A site that combines an exposed strand edge, acidic side chains and nonpolar helical surface poses a mixed chemical problem: a binder must pair with the backbone and cover the hydrocarbon without burying unpartnered charges. Here the site belonged to a STAS domain-containing protein from Pseudomonadota, and the binder was a nanobody. All structures and effects on binding were computed rather than measured.

Target sequence: MKVSVDQITVRNGDQVIAEVAKAFALGDHVIDFSSVKHVDSTALAVILAAKRVLKSDKTLELQHPPAQLDSLIAAYGVQSLFS

Starting nanobody: EVQLLESGGGEVQPGGSLRLSCAASGFTFSSFIMSWYRQAPGKQREWVSTILPSGTTNYAESVKGRFTISRDNAKNTLYLQMSSLRAEDTAVYYCAAYGRGPDPNTIRIGDLNFYWGQGTLVTVKP

In silico complex, binder last:
């Protein structure tokens, strides 16, 4: 699914989580961040919510992740996402 | 083949200092996000510090002001300078490398684009 907003922050995090979780429950496995210009730690919550719903035979893909997301994954998300 | 080899661990008194090194091979070191993690006995592995390809650094709150992460891209080596060591810093310290893999536009969670070293033991004596 493609994220339609240009920011993922605490202000819209619940809406983004709900949209991603719905798409993944229907069999999606991709989050496309190509429209997203800014993120905070809320983006990790979105990714974790998607991972919890993800079908067991799928691999989660993050397409066009902003550079801020790499830093957040390295700092806070590695244990949750890769273990 | 990717390899991360930590060294520099050992025993130290409280308030002491150690420098850890991580020699890396098998990937383009300068383009990877490099981190230190640690694991105390009976606990989960926890993040300690990260250095980006740009040189920007971040630290866990518990080590800020005491630990300094650095990298030498010419030597493919990551460092952790530890000062003012405490008993709570006793752990096996792991070097980690994170990259986006062969497609710079995609991260695949579940692909092994995250690499771990074998660890080096740091013991802070009472």
């Amino acid at each position: 699914m493609k994220v339609s907003v240009d920011q993922i922050t605490v202000r819209n995090g619940d809406q983004v989580i709900a949209e991603v979780a719905k798409a993944f429950a229907l069999g999606d496995h991709v989050i496309d961040f190509s429209s997203v210009k800014h993120v905070d730690s809320t983006a990790l919550a979105v990714i974790l919510a998607a991972k919890r719903v993800l079908k067991s035979d799928k691999t989660l893909e993050l397409q066009h992740p902003p550079a801020q997301l790499d830093s957040l994954i390295a700092a806070y998300g590695v244990q949750s996402l890769f273990s | 083949e990717v390899q991360l080899l930590e060294s520099g661990g050992g025993e130290v008194q409280p308030g002491g200092s150690l420098r850890l090194s991580c020699a890396a091979s098998g990937f383009t070191f300068s383009s990877f996000i490099m981190s230190w993690y640690r694991q105390a006995p009976g606990k989960q592995r926890e993040w300690v510090s990260t250095i980006l390809p740009s040189g920007t650094t971040n630290y866990a709150e518990s080590v800020k002001g005491r630990f300094t992460i650095s990298r030498d891209n010419a030597k493919n080596t990551l460092y952790l300078q530890m000062s003012s060591l405490r008993a709570e810093d006793t752990a096996v310290y792991y070097c980690a490398a994170y990259g986006r893999g062969p497609d710079p536009n995609t991260i695949r969670i579940g692909d092994l684009n995250f690499y771990w070293g074998q660890g080096t033991l740091v013991t802070v004596k009472p």

Numbering runs sequentially along each chain, not by an antibody scheme. In the starting model, CDR3 residues Asn105, Ile107 and Ile109 made backbone hydrogen bonds to target His64, Leu62 and Leu60. Binder Arg100 and Arg108 formed salt bridges with target Asp70 and Glu61, respectively, while framework Tyr37 and Trp47 met the target helix at Ala74 and Ala75. This nanobody was the first working design.

## Mutant 1: R100H/I107M

The R100H/I107M mutant was predicted to be detrimental to binding. Binder Arg100 had paired with target Asp70, and Ile107 had rested against target Leu62 and Pro65. Losing the salt bridge may have mattered, but the mutant could not be placed reliably, and neither change could be blamed separately.

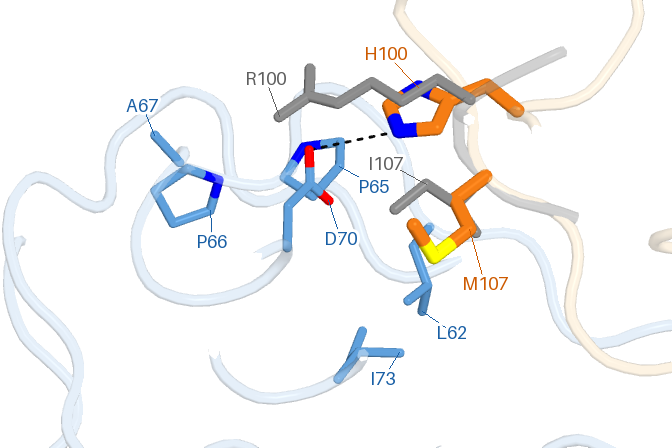
R100H and I107M near target Leu62, Pro65 and Asp70, with old side chains gray, new ones orange and target residues blue. Here and below, any dashes link polar atoms that lie close in one sampled model; the description keeps to bonds found in a majority of the models.

## Mutant 2: N105R/G110E

The computed effect of N105R/G110E was to reduce binding. Binder Asn105 had lain against target His64, while Gly110 had grazed target Phe82. Larger, charged side chains may have disturbed this stretch of CDR3, although no dependable structure was available to show how.

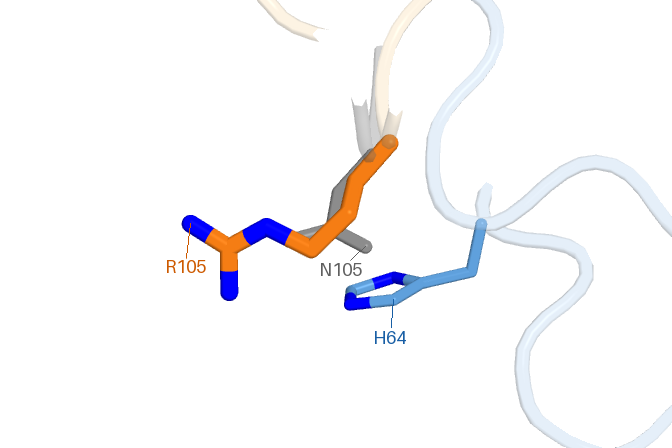
N105R beside target His64.

## Mutant 3: G99S/T106R

With G99S/T106R included, the binder was expected to track the working design closely. Neither glycine nor serine at binder position 99 made steady target contact. Arg106 lay against target Glu61 much as threonine had, without forming a salt bridge. The pair was not adopted.

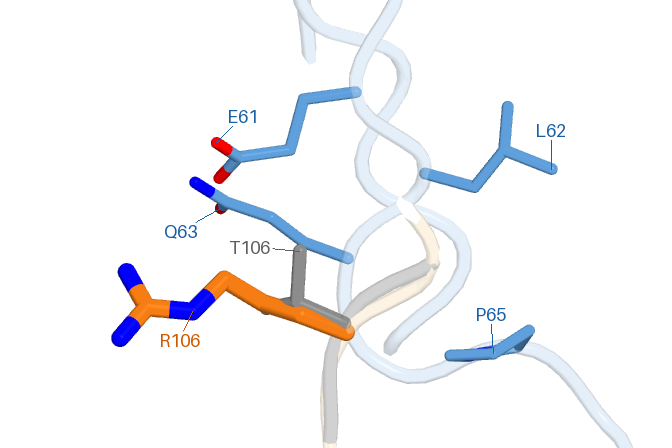
T106R beside target Glu61, Leu62 and Gln63.

## Mutant 4: R100S/T106R

In the calculation, R100S/T106R behaved as a compromised binder. Its position on the target was uncertain, but a short, neutral serine could not reproduce the salt bridge from binder Arg100 to target Asp70. Because T106R had been tolerated alongside G99S, suspicion fell mainly on R100S.

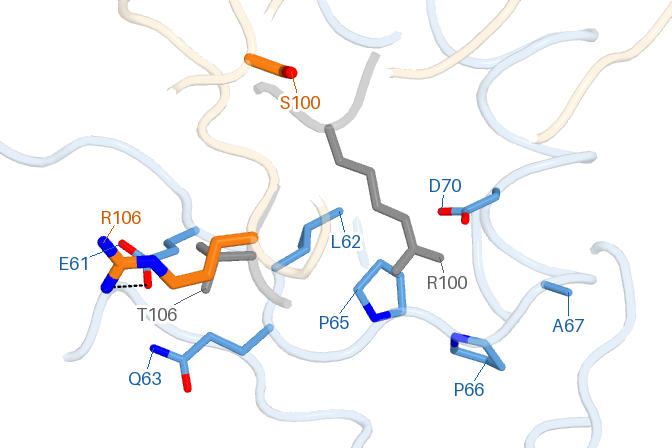
R100S and T106R with target Glu61, Pro65 and Asp70.

## Mutant 5: R100H/T106W

In terms of predicted binding, R100H/T106W was a step backward. It removed the arginine paired with target Asp70 and put a bulky indole where binder Thr106 had met target Glu61. No trustworthy arrangement emerged, and either change could have contributed.

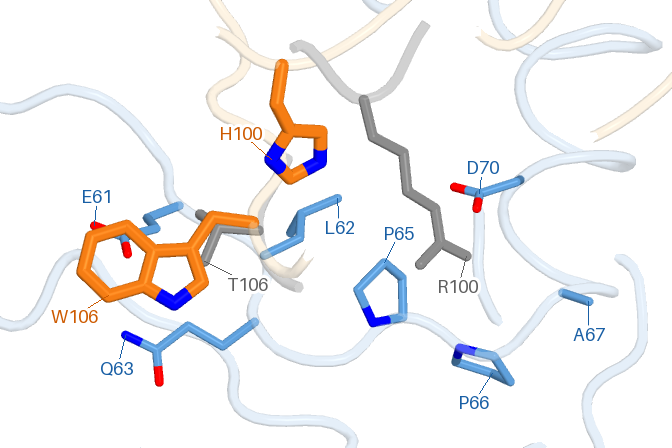
R100H and T106W with target Glu61, Gln63 and Asp70.

## Mutant 6: T106I/G110D

The T106I/G110D mutant was predicted to bind about as well as the working design. Binder Ile106 preserved the contact with target Glu61, and Asp110 hydrogen-bonded to target Thr59, where glycine had only brushed target Phe82. Binder Asn58 and Tyr98 also gained hydrogen bonds to target Ser71 and Asp70. The cost of stripping water from polar groups may have offset these gains. The starting nanobody remained the working design.

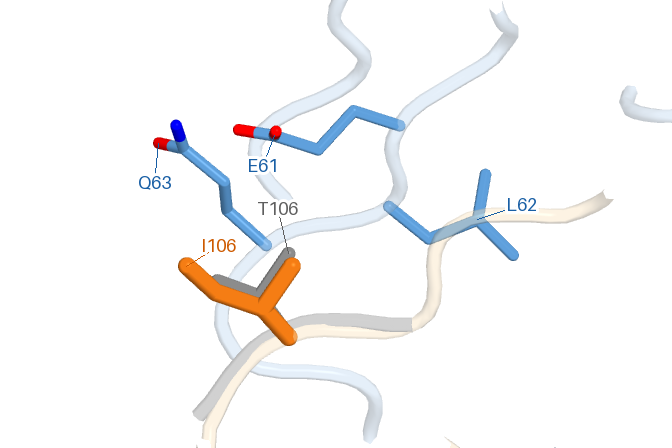
T106I beside target Glu61, Leu62 and Gln63.

## Mutant 7: G99S/R100H

The computed verdict on G99S/R100H was beneficial. Binder His100 replaced the salt bridge with a hydrogen bond and close packing against target Asp70. Binder Leu52 gained contact with target Ala67, while Asn58 and Tyr98 hydrogen-bonded to target Ser71 and the Asp70 backbone, respectively.

Ser99 still made no steady target contact. Since R100H had fared worse with other partners, serine may have favored a loop shape that suited histidine, though neither change was tested alone. Both entered the working design.

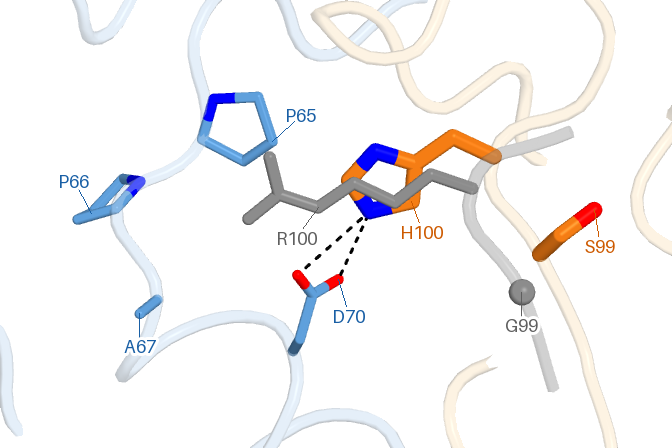
G99S and R100H with target Pro65, Ala67 and Asp70.

## Mutant 8: P53R/N113K

Relative to the new working design, P53R/N113K improved modelled binding. The contacts did not explain why. Neither binder position had steadily engaged the target; afterward Arg53 only skimmed target Asp70, and Lys113 still had no lasting partner. Binder Arg108 even lost its packing against target Glu61, although their salt bridge persisted. Added positive charge may have complemented the site's acidic groups. Both changes were carried forward.

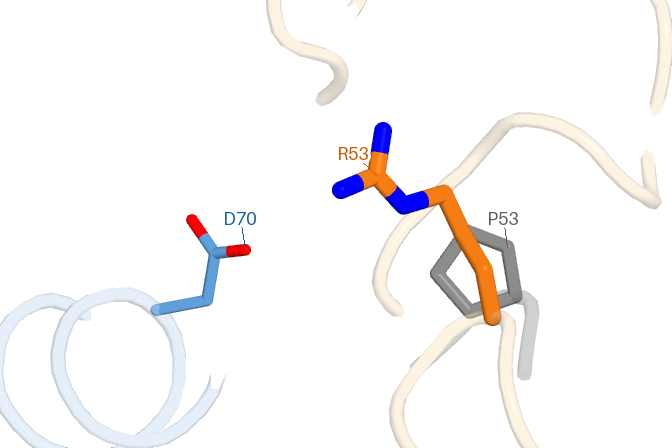
P53R near target Asp70.

## Mutant 9: N58W/R108G

Carrying N58W/R108G, the binder was expected to underperform the working design by a wide margin. Binder Asn58 had hydrogen-bonded to target Ser71, and Arg108 had touched target Thr59 while pairing with Glu61. No reliable complex was obtained, but glycine could supply no salt bridge, and tryptophan was probably a poor substitute for a small amide.

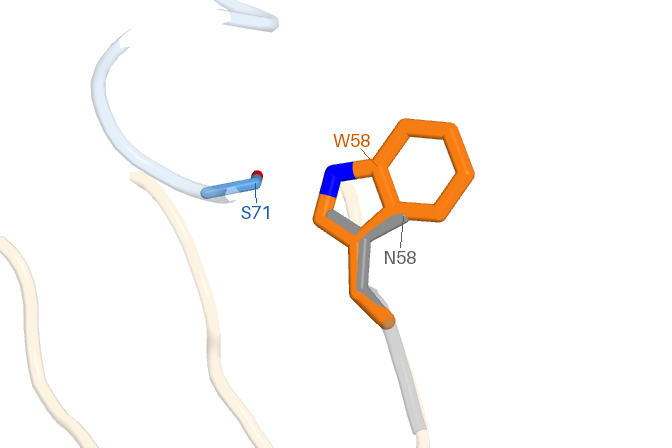
N58W near target Ser71, with the mutant laid onto the earlier design's pose.

## Mutant 10: L52Y/T106H

L52Y/T106H behaved as a severely compromised binder in the prediction. Binder Leu52 had fitted against target Ala67, and Thr106 against target Glu61. Rigid rings may have crowded either site, but the mutant's placement was too uncertain to tell.

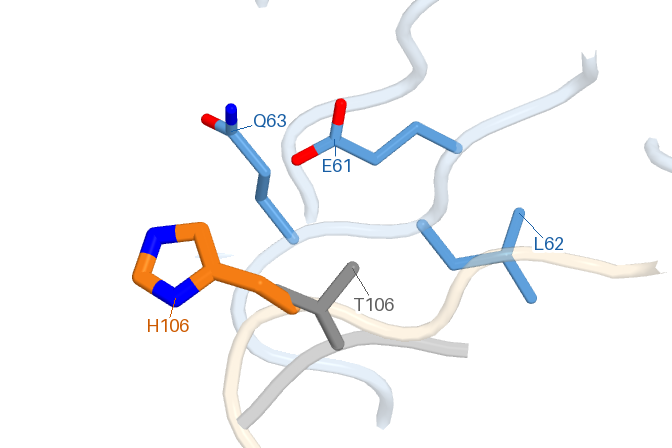
T106H beside target Glu61, Leu62 and Gln63.

## Mutant 11: L52N/L112W

For computed binding, L52N/L112W was a large step backward. Polar Asn52 scarcely reached target Ala67, where leucine had packed. Binder Trp112 kept leucine's contact with target Phe82 and added Ile73, but binder Trp47 and Thr50 lost contact with target Ala74, and His100 lost its hydrogen bond to target Asp70. The indole may have gained local contact by displacing its neighbors, with L52N a possible further cost.

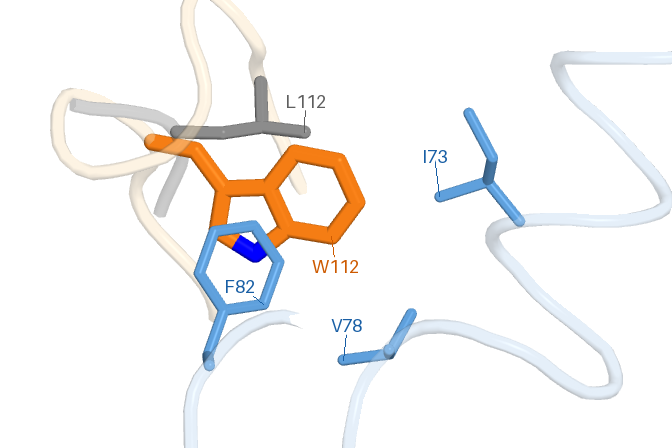
L112W among target Ile73, Val78 and Phe82.

## Mutant 12: N105H/L112Y

The N105H/L112Y mutant was predicted to bind less avidly than the working design. Binder His105 preserved asparagine's interactions with target His64, and Tyr112 reached target Ile73 as well as Phe82. Gains elsewhere included hydrogen bonds to target Gln79 and Phe82, yet binder Thr50, His100 and Phe114 lost packing against target Ala74, Asp70 and Val78. Again, a larger residue at 112 accompanied losses elsewhere, suggesting limited room.

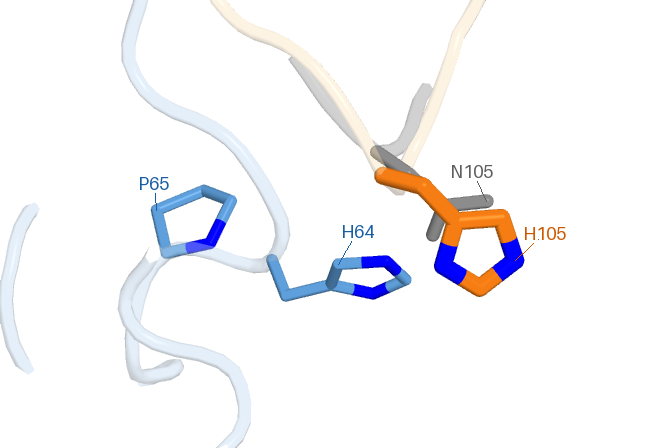
N105H beside target His64 and Pro65.

## Mutant 13: S31D/T106R

The calculation judged S31D/T106R detrimental. Binder Arg106 kept threonine's packing against target Glu61 and added a salt bridge, while position 31 made no steady contact before or after. The contacts therefore left the loss unexplained. Asp31 may have brought unfavorable negative charge toward the acidic groups of the target.

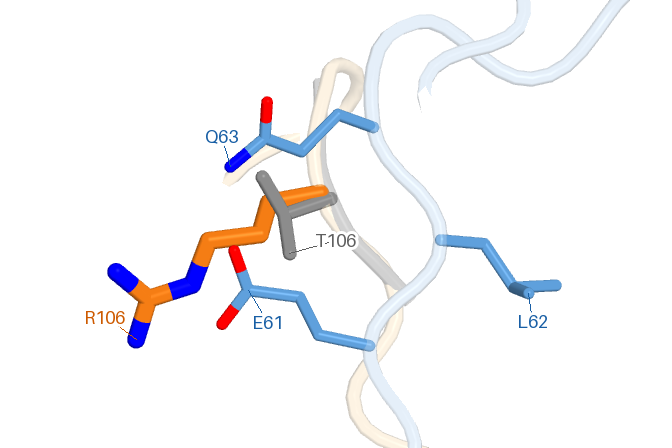
T106R with target Glu61, Leu62 and Gln63.

## Mutant 14: T106I/I107M

The predicted effect of T106I/I107M was to improve binding. Binder Ile106 stayed against target Glu61. Met107 retained the backbone bond to target Leu62 and the packing against Leu62 and Pro65, and extended to Leu69 and Phe82. Its longer, flexible side chain plausibly fitted this nonpolar surface better, although I107M had fared worse alongside R100H in the starting nanobody, so context probably mattered.

Among other shifts, binder Tyr37 gained a hydrogen bond to target Gln79, Arg108 regained packing against target Glu61, and Phe114 left target Val78. Both changes joined the working design.

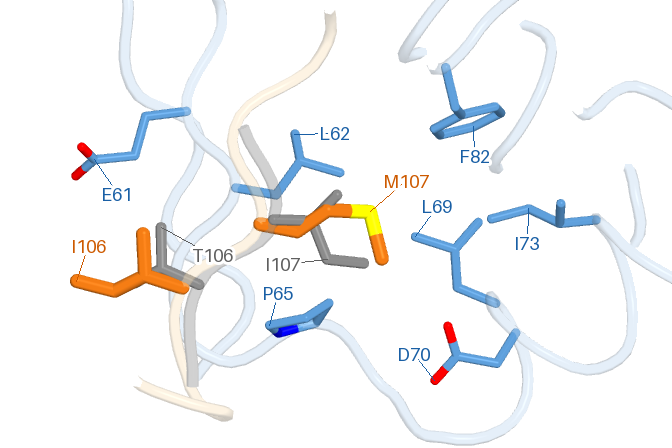
T106I and I107M with target Glu61, Leu62, Pro65, Leu69 and Phe82.

## Mutant 15: I33L/R108N

With I33L/R108N present, the binder was expected to fall far short of the working design. Binder Leu33 touched target Asp70 as isoleucine had. Asn108, shorter than arginine and uncharged, lost the salt bridge to target Glu61 and hardly reached the strand. That loss was the likeliest cause, consistent with N58W/R108G, but an effect of I33L could not be excluded.

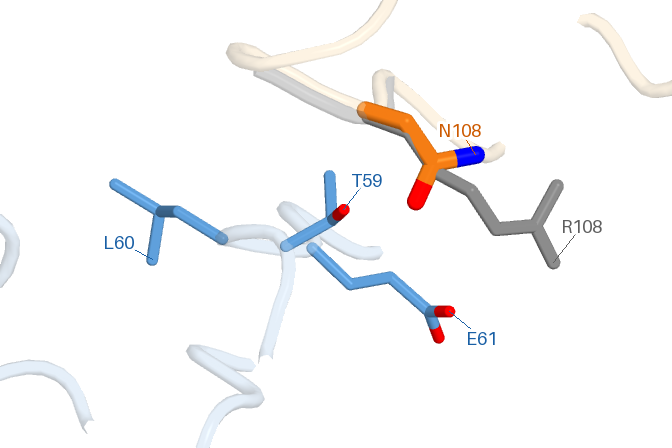
R108N beside target Thr59, Leu60 and Glu61.

## Mutant 16: I33L/F114L

As modelled, I33L/F114L behaved as a much weaker binder. Binder Phe114 had spanned target Ile73, Gln79, Phe82 and Ser83, whereas leucine reached only Val78 and Phe82. Hydrogen bonds from binder Tyr37 and Tyr98 to target Gln79 and Asp70 also disappeared. The broad ring probably helped seat the interface. However, although Leu33 kept its contact with target Asp70, it had now appeared in successive large losses and remained suspect.

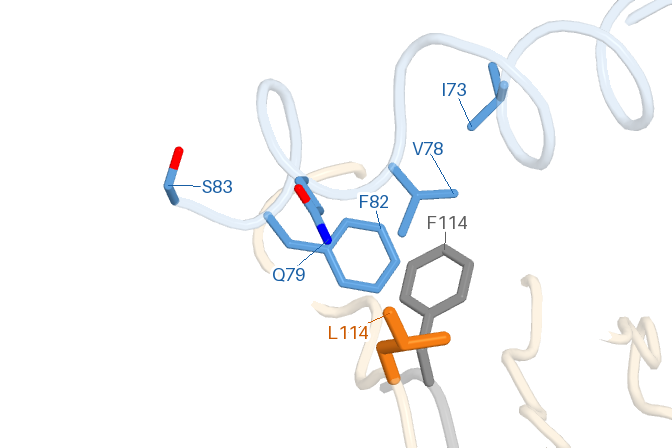
F114L among target Ile73, Val78, Gln79, Phe82 and Ser83.

## The final design and its interface

The best design overall was mutant 14, which carried P53R/G99S/R100H/T106I/I107M/N113K. It was predicted to bind far better than the starting nanobody, and its interface was modelled with confidence.

Final sequence: EVQLLESGGGEVQPGGSLRLSCAASGFTFSSFIMSWYRQAPGKQREWVSTILRSGTTNYAESVKGRFTISRDNAKNTLYLQMSSLRAEDTAVYYCAAYSHGPDPNIMRIGDLKFYWGQGTLVTVKP

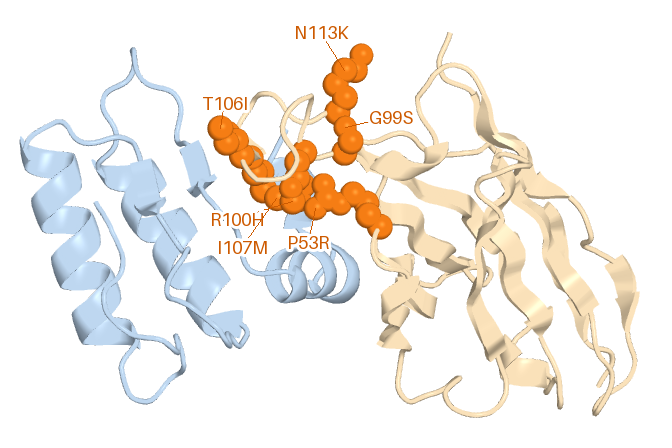
The whole final complex, with the target pale blue, the binder pale orange and side chains that differ from the start as orange spheres.

The predictions favored a CDR3 whose backbone at positions 105, 107 and 109 paired with target His64, Leu62 and Leu60. They also favored nonpolar side chains around target Phe82: flexible Met107, aliphatic Ile109 and Leu112, and aromatic Phe114. Binder Tyr37, Trp47 and Leu52 covered the target's helical alanines, with the small amide of Asn58 meeting target Ser71.

The acidic residues appeared to want different partners. Target Glu61 was best served by the long, positive Arg108, with threonine or isoleucine at binder position 106. Target Asp70 suited packing from binder Ile33 and hydrogen bonds from Tyr98 and His100, the latter accompanied by Ser99. Added positive charge at binder positions 53 and 113 was favored as a pair.

Because changes always came in pairs, the warnings remained inferences. The predictions disfavored short, neutral replacements for Arg108, removal of the ring at 114, bulky aromatics at 58 or 112, added negative charge at 31, and the replacements tried for Ile33 and Leu52.